# Nanobody substitutions against a bacterial phosphoribosyltransferase domain-containing protein

Target sequence: MSGPVGVLLDLLFPPKCVFCGRLLTSGERDFCARCQRELPWLAGPEAEQTGEFFTLCASPLAYRDQVRDSIRRYKFKGRQGYHKAYGRLVAQCVHDHLDGRWDLITWVPLSDQRRRERGYDQAFLLASAAALELGEVAVETLRKGRNTEAQSGLDGDAARRANVLGAYTAVDAELVEGKRVLLIDDVITTGATISECARILRTVGAREVVCATLARARG

Starting nanobody, numbered sequentially along the chain: QLQLQESGPGLVKPSETLSLTCTVSGGSVNISLSNWGWIRQPPGKGLEWIGHIGLGGITIYNPSLENRVTISVDTSKNQFSLKLSSVTAADTAVYYCARPYLGAMSGGDFAVRGQGTLVTVSS

Predicted complex (target, then binder):
């Protein structure tokens, strides 16, 4: 926001670093210079991983320390405004790792119950912000019909896979047919959720699924 | 296919300013989606990150060089540049322009790199 109104709003509500919360100086946007140096970045090949039903997932950050704390505020403490900063990071990560490999942007949906409890869908906001930076619009292709247990409360990869199996359905399947789909979520852990979403997209005709998340929890 | 090419004087006198330009072809200089930066390799040593510009014109420099370095973009010429002031013999190196990966703070973290140009600081 620029001009006289924008300057006044910045004086009253100064921008803060989305990762550590300190006030930003005039040379900073989204996050501070200290976080730029100290965040647990995943660089180059470390940002990429493979999995079932998706060819490649790219994530710029490891899910620990100030990244984990920031994402928890985003998901559970009403910091939905972080989605713009996160969207710029995800978009740049997509440009770095997945350029030329997708036709359509979508997201891993939150269940209707969780959306009502939280008041927003964090993956939708993230995908929308990232799509805007990439010159695109995020398109709904999936719905979550079954409210599943949180992945963090389950032990083992087999339990996490069983928890999500069949929880998602495709919507507007004709939009997916023949497309290379970019699937966006906030955090990848075992990949169980992303793999199940990718399986559904492939079942309805996606030619390829690639993924991007803001953070990765497991190496 | 994105290509980066360094240009500039190969010899610079001590105390003067080293000035290099990187010309981008096969794509555009886009600071909304990419960082554009410089790395160098002194003789017999590893790669050293100099800095980059991106994310709306915001620059980030190696703290050891930040008082002497300026990186800028000229989108009309599809170029970005490096200026390093007050050079000494220690600044002799092969200089590379690069498109670094997000968060790159080392010389090995780049998506695309130029061929490099030797700059010698000598009287």
């Amino acid at each position: 926001m620029s001009g006289p109104v924008g300057v006044l709003l910045d004086l009253l509500f100064p921008p803060k670093c989305v990762f550590c919360g300190r006030l930003l100086t005039s040379g900073e946007r989204d996050f501070c210079a200290r976080c730029q140096r100290e965040l647990p970045w995943l660089a180059g090949p470390e940002a990429e991983q493979t999995g079932e039903f998706f060819t490649l997932c790219a994530s710029p950050l490891a899910y620990r320390d100030q990244v984990r704390d920031s994402i928890r505020r985003y998901k559970f403490k009403g910091r939905q405004g972080y989605h713009k900063a996160y969207g710029r990071l995800v978009a740049q990560c997509v440009h770095d790792h997945l350029d030329g490999r997708w036709d359509l942007i979508t997201w891993v949906p939150l269940s209707d119950q969780r959306r009502r409890e939280r008041g927003y869908d964090q993956a939708f906001l993230l995908a929308s912000a990232a799509a805007l930076e990439l010159g695109e619009v995020a398109v709904e292709t999936l719905r979550k019909g079954r409210n599943t247990e949180a992945q963090s409360g389950l032990d083992g990869d087999a339990a996490r896979r069983a928890n999500v199996l069949g929880a998602y359905t495709a919507v507007d399947a004709e939009l997916v047919e023949g497309k290379r789909v970019l699937l966006i979520d906030d955090v990848i852990t075992t990949g169980a959720t992303i793999s199940e979403c990718a399986r559904i997209l492939r079942t309805v005709g996606a030619r390829e699924v690639v993924c991007a998340t803001l953070a990765r929890a497991r190496g | 296919q994105l290509q980066l090419q360094e240009s500039g004087p190969g010899l610079v006198k001590p105390s003067e300013t080293l000035s290099l330009t990187c010309t981008v072809s096969g794509g555009s200089v886009n600071i909304s989606l990419s960082n554009w930066g410089w790395i160098r390799q002194p003789p017999g040593k590893g790669l050293e990150w100099i800095g980059h510009i991106g994310l709306g014109g915001i620059t980030i420099y190696n703290p050891s060089l930040e008082n002497r370095v300026t990186i800028s973009v000229d989108t009309s010429k599809n170029q970005f540049s490096l200026k390093l002031s007050s050079v000494t013999a220690a600044d002799t190196a092969v200089y590379y322009c690069a498109r670094p990966y997000l968060g790159a703070m080392s010389g090995g973290d780049f998506a695309v790199r130029g061929q490099g140009t030797l700059v010698t600081v000598s009287s």

All structures and outcomes here are computed predictions about the binding interface, not measurements.

## Leu33Ser + Tyr101Thr

Q: The binder's Leu33, in CDR1, rests on target Ala91 and His95, and its Tyr101, in CDR3, lies against target Gly44, Asp96 and His97. What happens when both become small and polar?

A: The pair is predicted to be very harmful, and no reliable binding pose emerges. The shorter side chains probably cover too little surface, though neither is tested alone.

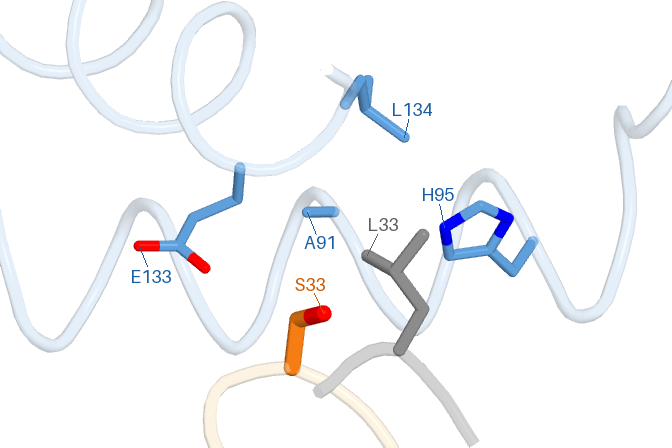
Leu33Ser near target Ala91 and His95, with the old side chain gray, the new one orange and target residues blue. Each close-up shows one of several predicted models, with close polar atoms joined by dashes; a bond that most other predictions lack is treated as absent in the text.

## Leu33Tyr + Leu55Thr

Q: Binder Leu33 contacts target Ala91 and His95, while Leu55, in CDR2, grazes target Gln92. How do tyrosine and threonine fare in their places?

A: They are predicted to be harmful, leaving the binder's placement uncertain. The ring may fit poorly, or threonine may offer too little nonpolar surface.

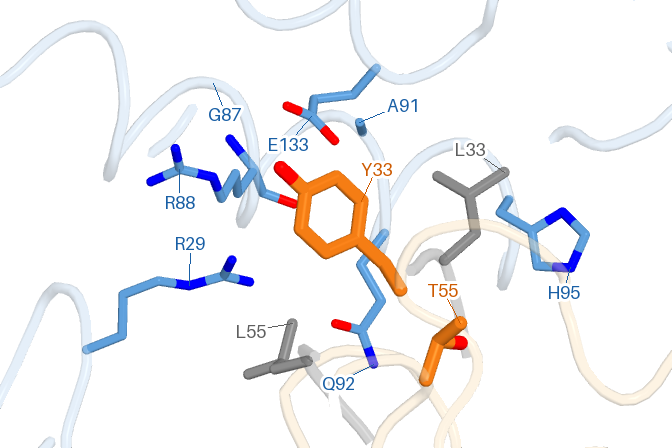
Leu33Tyr + Leu55Thr laid onto the earlier pose, near target Ala91, Gln92 and His95.

## Ser32Asn + Gly108Asp

Q: Neither Ser32 in CDR1 nor Gly108 in CDR3 touches the target consistently. What do asparagine and aspartate do here?

A: This variant is predicted to be helpful and becomes the running best. Asn32 hydrogen-bonds to target Arg29, while Asp108 finds no lasting partner. Target Arg37 gains packing from binder Ile60 and a salt bridge with binder Glu66. Asparagine's longer reach may contribute, but the credit belongs to the pair.

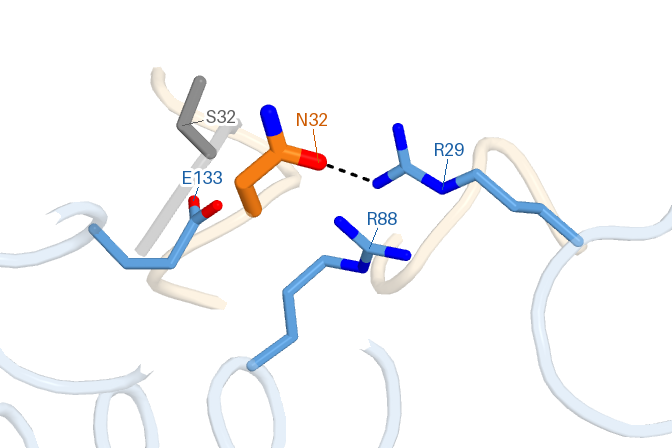
Ser32Asn near target Arg29, Arg88 and Glu133.

## Met105Arg

Q: Met105, in CDR3, leans on target Arg37. How does arginine compare?

A: Arginine is predicted to be harmful here. It only brushes target Gln36 and Arg37, and the latter loses its contacts with binder Ile60 and Glu66. Repulsion between the arginines may matter in this version of the loop.

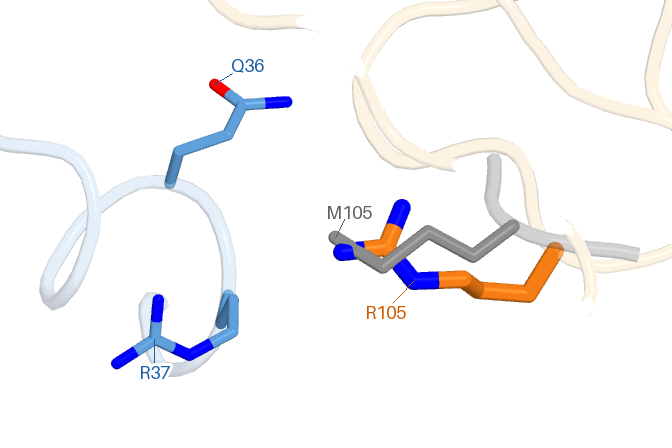
Met105Arg beside target Gln36 and Arg37.

## Asn32Ser + Gly57Glu + Arg99Leu

Q: Binder Asn32 hydrogen-bonds to target Arg29, Gly57 in CDR2 skims target Gly27, and Arg99 in CDR3 hydrogen-bonds to target His95. What follows when all three change?

A: The combination is predicted to be very harmful, with no dependable pose. Leucine cannot make arginine's side-chain hydrogen bonds, serine may fall short of its partner, and glutamate may crowd the target loop.

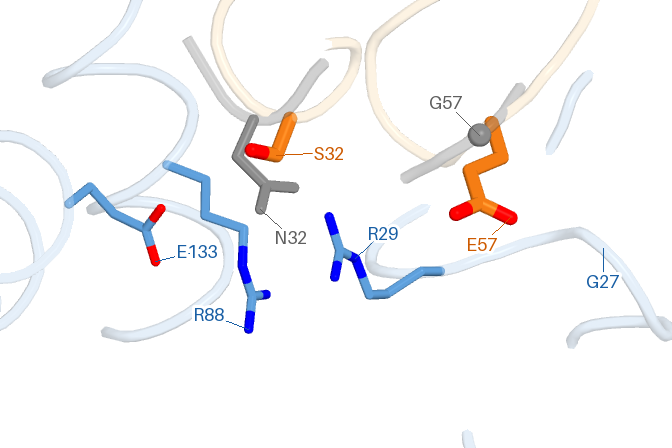
Asn32Ser and Gly57Glu near target Gly27 and Arg29.

## Asn32Glu + Leu102Phe

Q: Binder Asn32 bonds to target Arg29. Leu102, in CDR3, nestles among target Trp41, Pro60, Leu89 and Gln92, with a backbone hydrogen bond to target Asp96. How do glutamate and phenylalanine fare?

A: Together they are predicted to be very harmful, and the binder cannot be placed reliably. Glutamate could in principle pair with arginine, so crowding by phenylalanine in the largely hydrophobic pocket is a plausible but unproven cause.

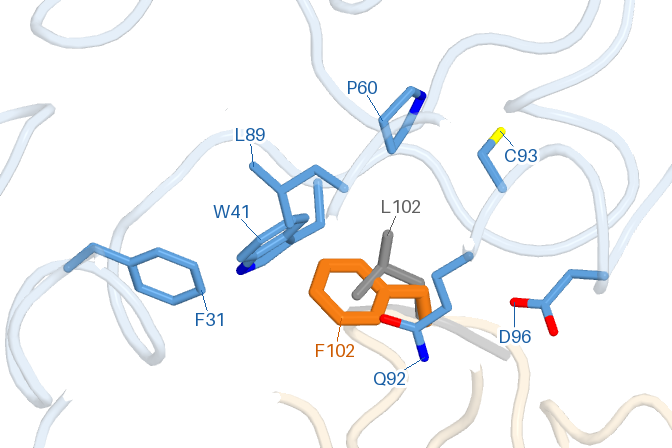
Leu102Phe among target Trp41, Pro60, Leu89 and Gln92.

## Leu33Tyr

Q: In the running best, Leu33 sits against target Ala91 and Glu133. What does tyrosine do on its own?

A: It is predicted to be very harmful. The pose shifts, with Tyr33 lying against target Arg88 and hydrogen-bonding to it. Binder Ser34 bonds to target Gln92, and binder Gly56 makes a backbone-to-backbone bond with target Gly27. However, target Arg29 loses binder Asn32, and target Arg37 loses binder Ile60 and Glu66. The ring seems too large for leucine's niche.

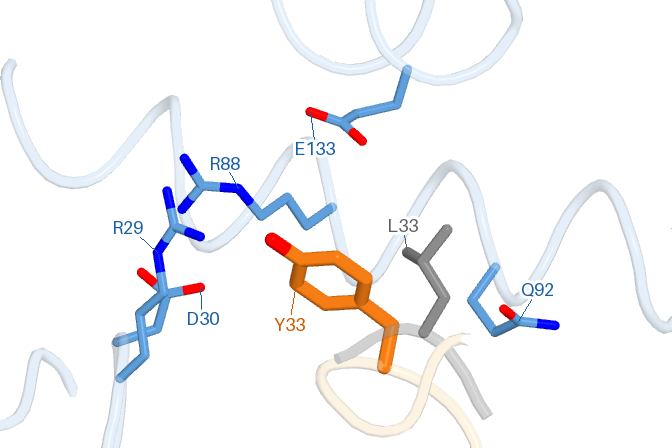
Leu33Tyr near target Arg88 and Glu133, with the old binder laid onto the variant's pose.

## Ser34Met

Q: Ser34, in CDR1, hydrogen-bonds to target His95. What is the effect of methionine?

A: This single substitution is predicted to be very harmful and yields no trustworthy pose. Methionine lacks the hydroxyl and probably needs more room than the site offers.

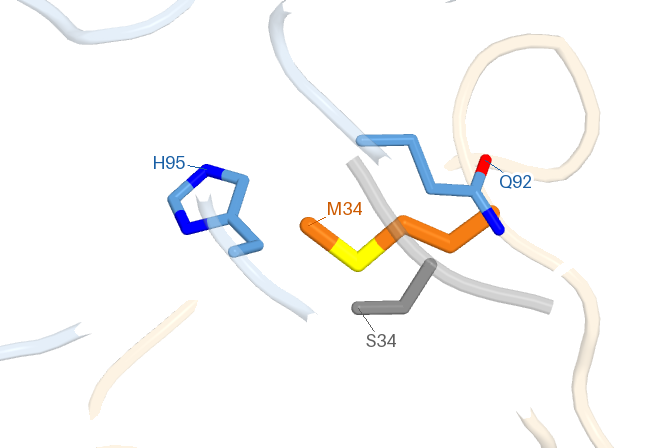
Ser34Met beside target Gln92 and His95.

## Met105Arg + Asp109Gly + Ala111Leu

Q: In CDR3, Met105 contacts target Arg37, whereas the binder's Asp109 and Ala111 have no regular target partner. What happens when they change together?

A: The trio is predicted to be helpful and is carried forward. Arg105 hydrogen-bonds to the backbone of target Gln36, and binder Leu111 settles against target Asp96. Binder Glu66, Tyr101 and Leu102 lose contact with target Arg37, Asp96 and Pro60, respectively. Since Met105Arg alone is unfavorable, its companions probably make the difference, perhaps through added packing or loop flexibility.

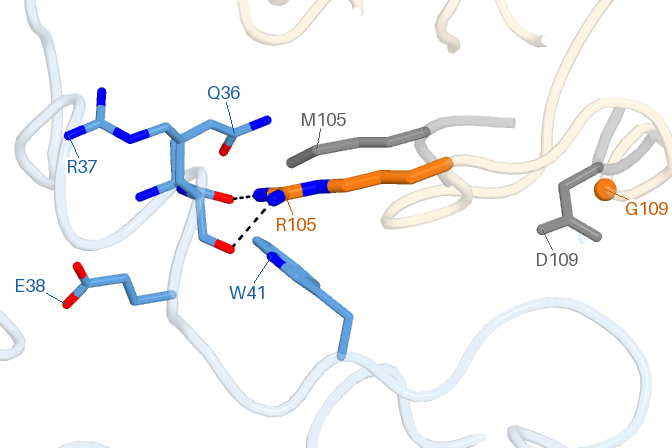
Met105Arg and Asp109Gly with target Gln36, Arg37 and Trp41.

## Ser34Thr + Arg99Asp

Q: Binder Ser34 now lightly touches target Gln92 and His95. Binder Arg99 hydrogen-bonds to the backbone of target His95 and forms a salt bridge with target Asp96. How do threonine and aspartate compare?

A: They are predicted to be very harmful, with no clear docking arrangement. Charge reversal likely turns attraction to target Asp96 into repulsion, and threonine's extra methyl group may add crowding.

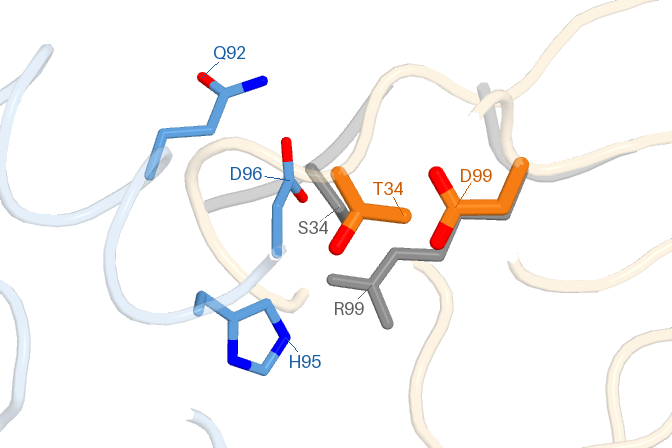
Ser34Thr + Arg99Asp laid onto the earlier pose, near target Gln92, His95 and Asp96.

## Ser34Tyr + Arg105Tyr + Leu111Lys

Q: Binder Ser34 grazes target Gln92 and His95, binder Arg105 bonds to target Gln36's backbone, and binder Leu111 rests on target Asp96. What do two tyrosines and a lysine bring?

A: This variant is predicted to be very harmful. Tyr34 packs against and hydrogen-bonds to target His95, Tyr105 keeps the backbone bond, and Lys111 lies against target Asp96 and bonds to its backbone. Binder Leu33, Ile58 and Tyr101 gain packing with target Gln92, Glu28 and Asp96, respectively. These contacts do not explain the result.

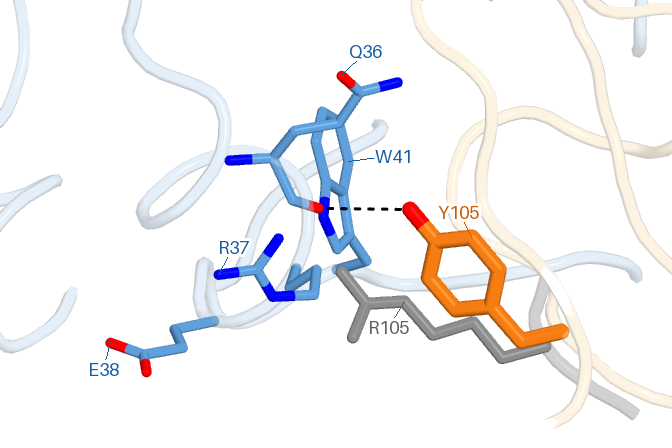
Arg105Tyr near target Gln36, Arg37 and Trp41.

## Asn32Tyr + Leu33Ile + Leu111Phe

Q: Binder Asn32 now skims target Arg29 and Gln92, binder Leu33 contacts target Ala91, His95 and Glu133, and binder Leu111 meets target Asp96. How do two rings and a leucine isomer fare?

A: The set is predicted to be very harmful. Tyr32 lies along and hydrogen-bonds to target Arg29, and Phe111 adds contact with target His97, but Ile33 loses target His95. Binder Tyr101 trades target His97 for Pro45, and binder Leu102 loses its backbone bond to target Asp96. The new contacts may come at the expense of more valuable ones.

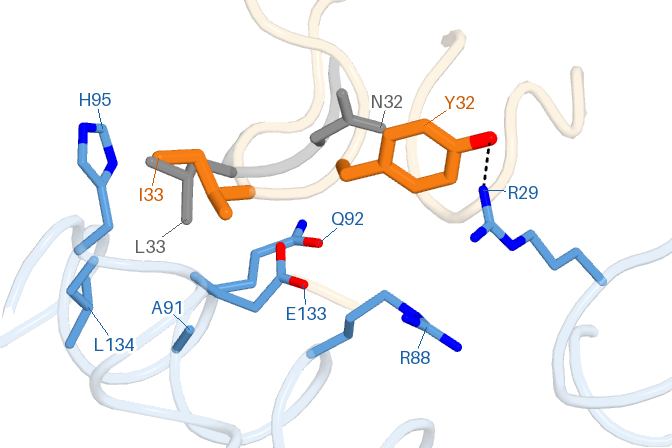
Asn32Tyr and Leu33Ile near target Arg29, Ala91, His95 and Glu133.

## Pro100Ile

Q: Pro100, in CDR3, makes only glancing contact with target Asp96. What does isoleucine change?

A: It is predicted to be very helpful, giving a new running best. Ile100 itself still hardly touches the target, but neighboring Tyr101 regains its packing against target Asp96. Removing proline's backbone constraint may let the loop sit better.

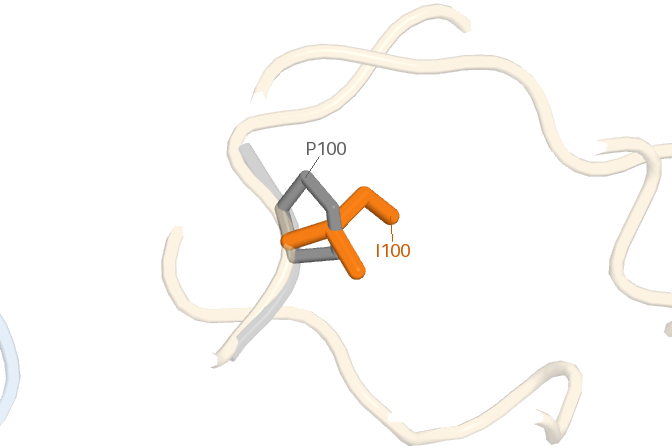
Pro100Ile, with no target residue close enough to be drawn.

## Tyr101Pro

Q: Binder Tyr101 spans target Gly44, Asp96 and His97. What happens with proline here?

A: Proline is predicted to be very harmful, leaving the pose unresolved. It removes both the aromatic surface and a backbone NH, and may distort the loop next to binder Leu102.

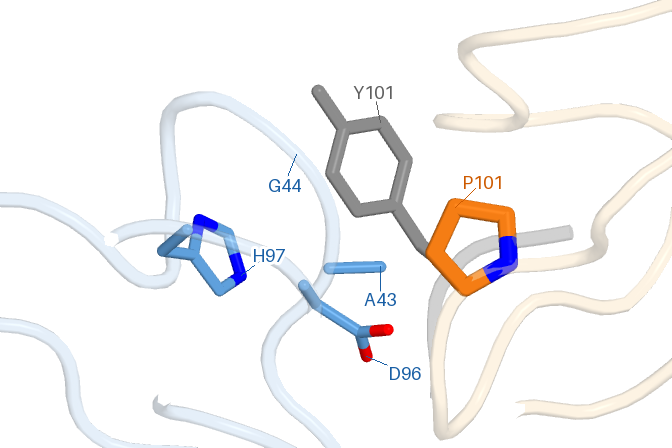
Tyr101Pro near target Gly44, Asp96 and His97.

## Leu33Gln + Arg105Tyr + Leu111Asn

Q: Binder Leu33 rests on target Ala91 and His95, binder Arg105 bonds to target Gln36's backbone, and binder Leu111 contacts target Asp96. What if the leucines become amides and the arginine becomes tyrosine?

A: The change is predicted to be very harmful. Gln33 hydrogen-bonds to target Glu133's backbone and Asn111 to target Asp96, while Tyr105 keeps its bond and reaches target Trp41. Binder Asn35 bonds to target Gln92, and binder Leu102 regains target Pro60. However, binder Arg99 loses its hold on target His95 and Asp96. That loss and the missing leucine packing probably outweigh the gains.

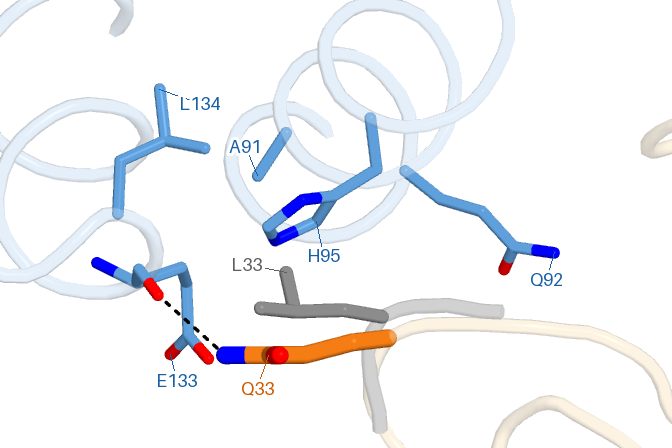
Leu33Gln near target Ala91, His95 and Glu133.

## Gly103Trp + Leu111Arg

Q: In CDR3, Gly103 brushes target Trp41 and Ala43, and binder Leu111 lies against target Asp96. How do tryptophan and arginine fare?

A: The pair is predicted to be very harmful, and no convincing pose results. Tryptophan may not fit where glycine approaches the target, though losing the leucine could also matter.

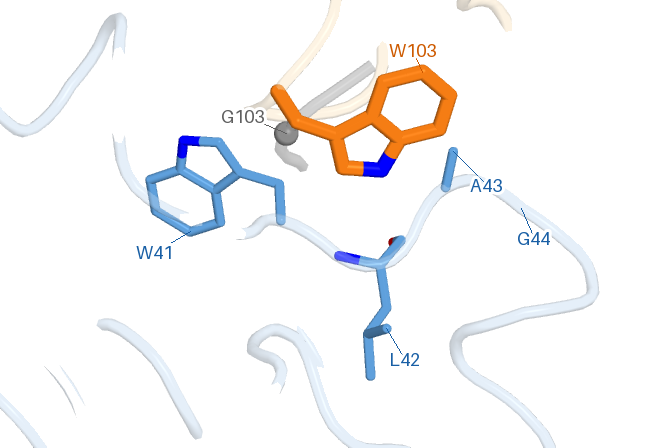
Gly103Trp near target Trp41, Leu42, Ala43 and Gly44.

## The overall best design

The Pro100Ile variant is the overall best, with a predicted interface far better than the starting one. It carries Ser32Asn + Pro100Ile + Met105Arg + Gly108Asp + Asp109Gly + Ala111Leu.

Final sequence: QLQLQESGPGLVKPSETLSLTCTVSGGSVNINLSNWGWIRQPPGKGLEWIGHIGLGGITIYNPSLENRVTISVDTSKNQFSLKLSSVTAADTAVYYCARIYLGARSGDGFLVRGQGTLVTVSS

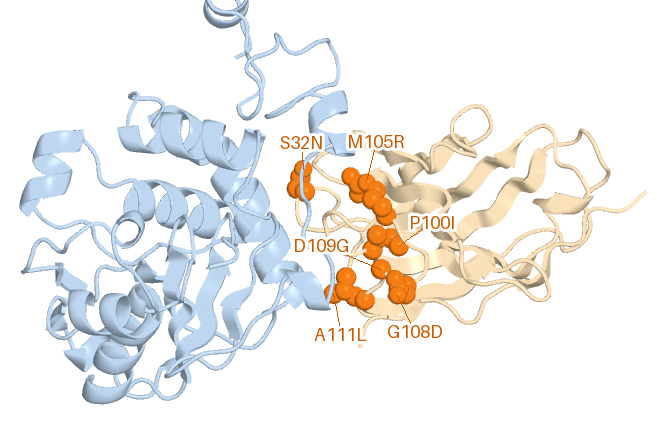
The final complex, with the target pale blue, the binder pale orange and side chains that differ from the start as orange spheres.

## What this target wants from a binder

The predictions favor close packing along the target's helical stretch from Leu89 to His97. In the confidently modelled final interface, binder Leu102 fits among target Trp41, Leu89 and Gln92, and binder Leu33 covers target Ala91 and His95. Target Asp96 is a hub for the binder's positive Arg99, aromatic Tyr101, aliphatic Leu111 and the backbone of Leu102.

Elsewhere, binder Leu55 rests on target Phe31, while binder Ile60 and Arg105 engage target Gln36. That arginine is favored only alongside Gly109 and Leu111. Isoleucine is preferred to proline at binder position 100, apparently for its effect on the loop.

The predictions argue against bulky replacements at binder positions 33 and 34 and against proline at 101. Less directly, the combined substitutions favor keeping arginine at 99, glycine at 103 and leucine at 33, 102 and 111. Extra rings or hydrogen bonds are not expected to strengthen binding when they disturb this core.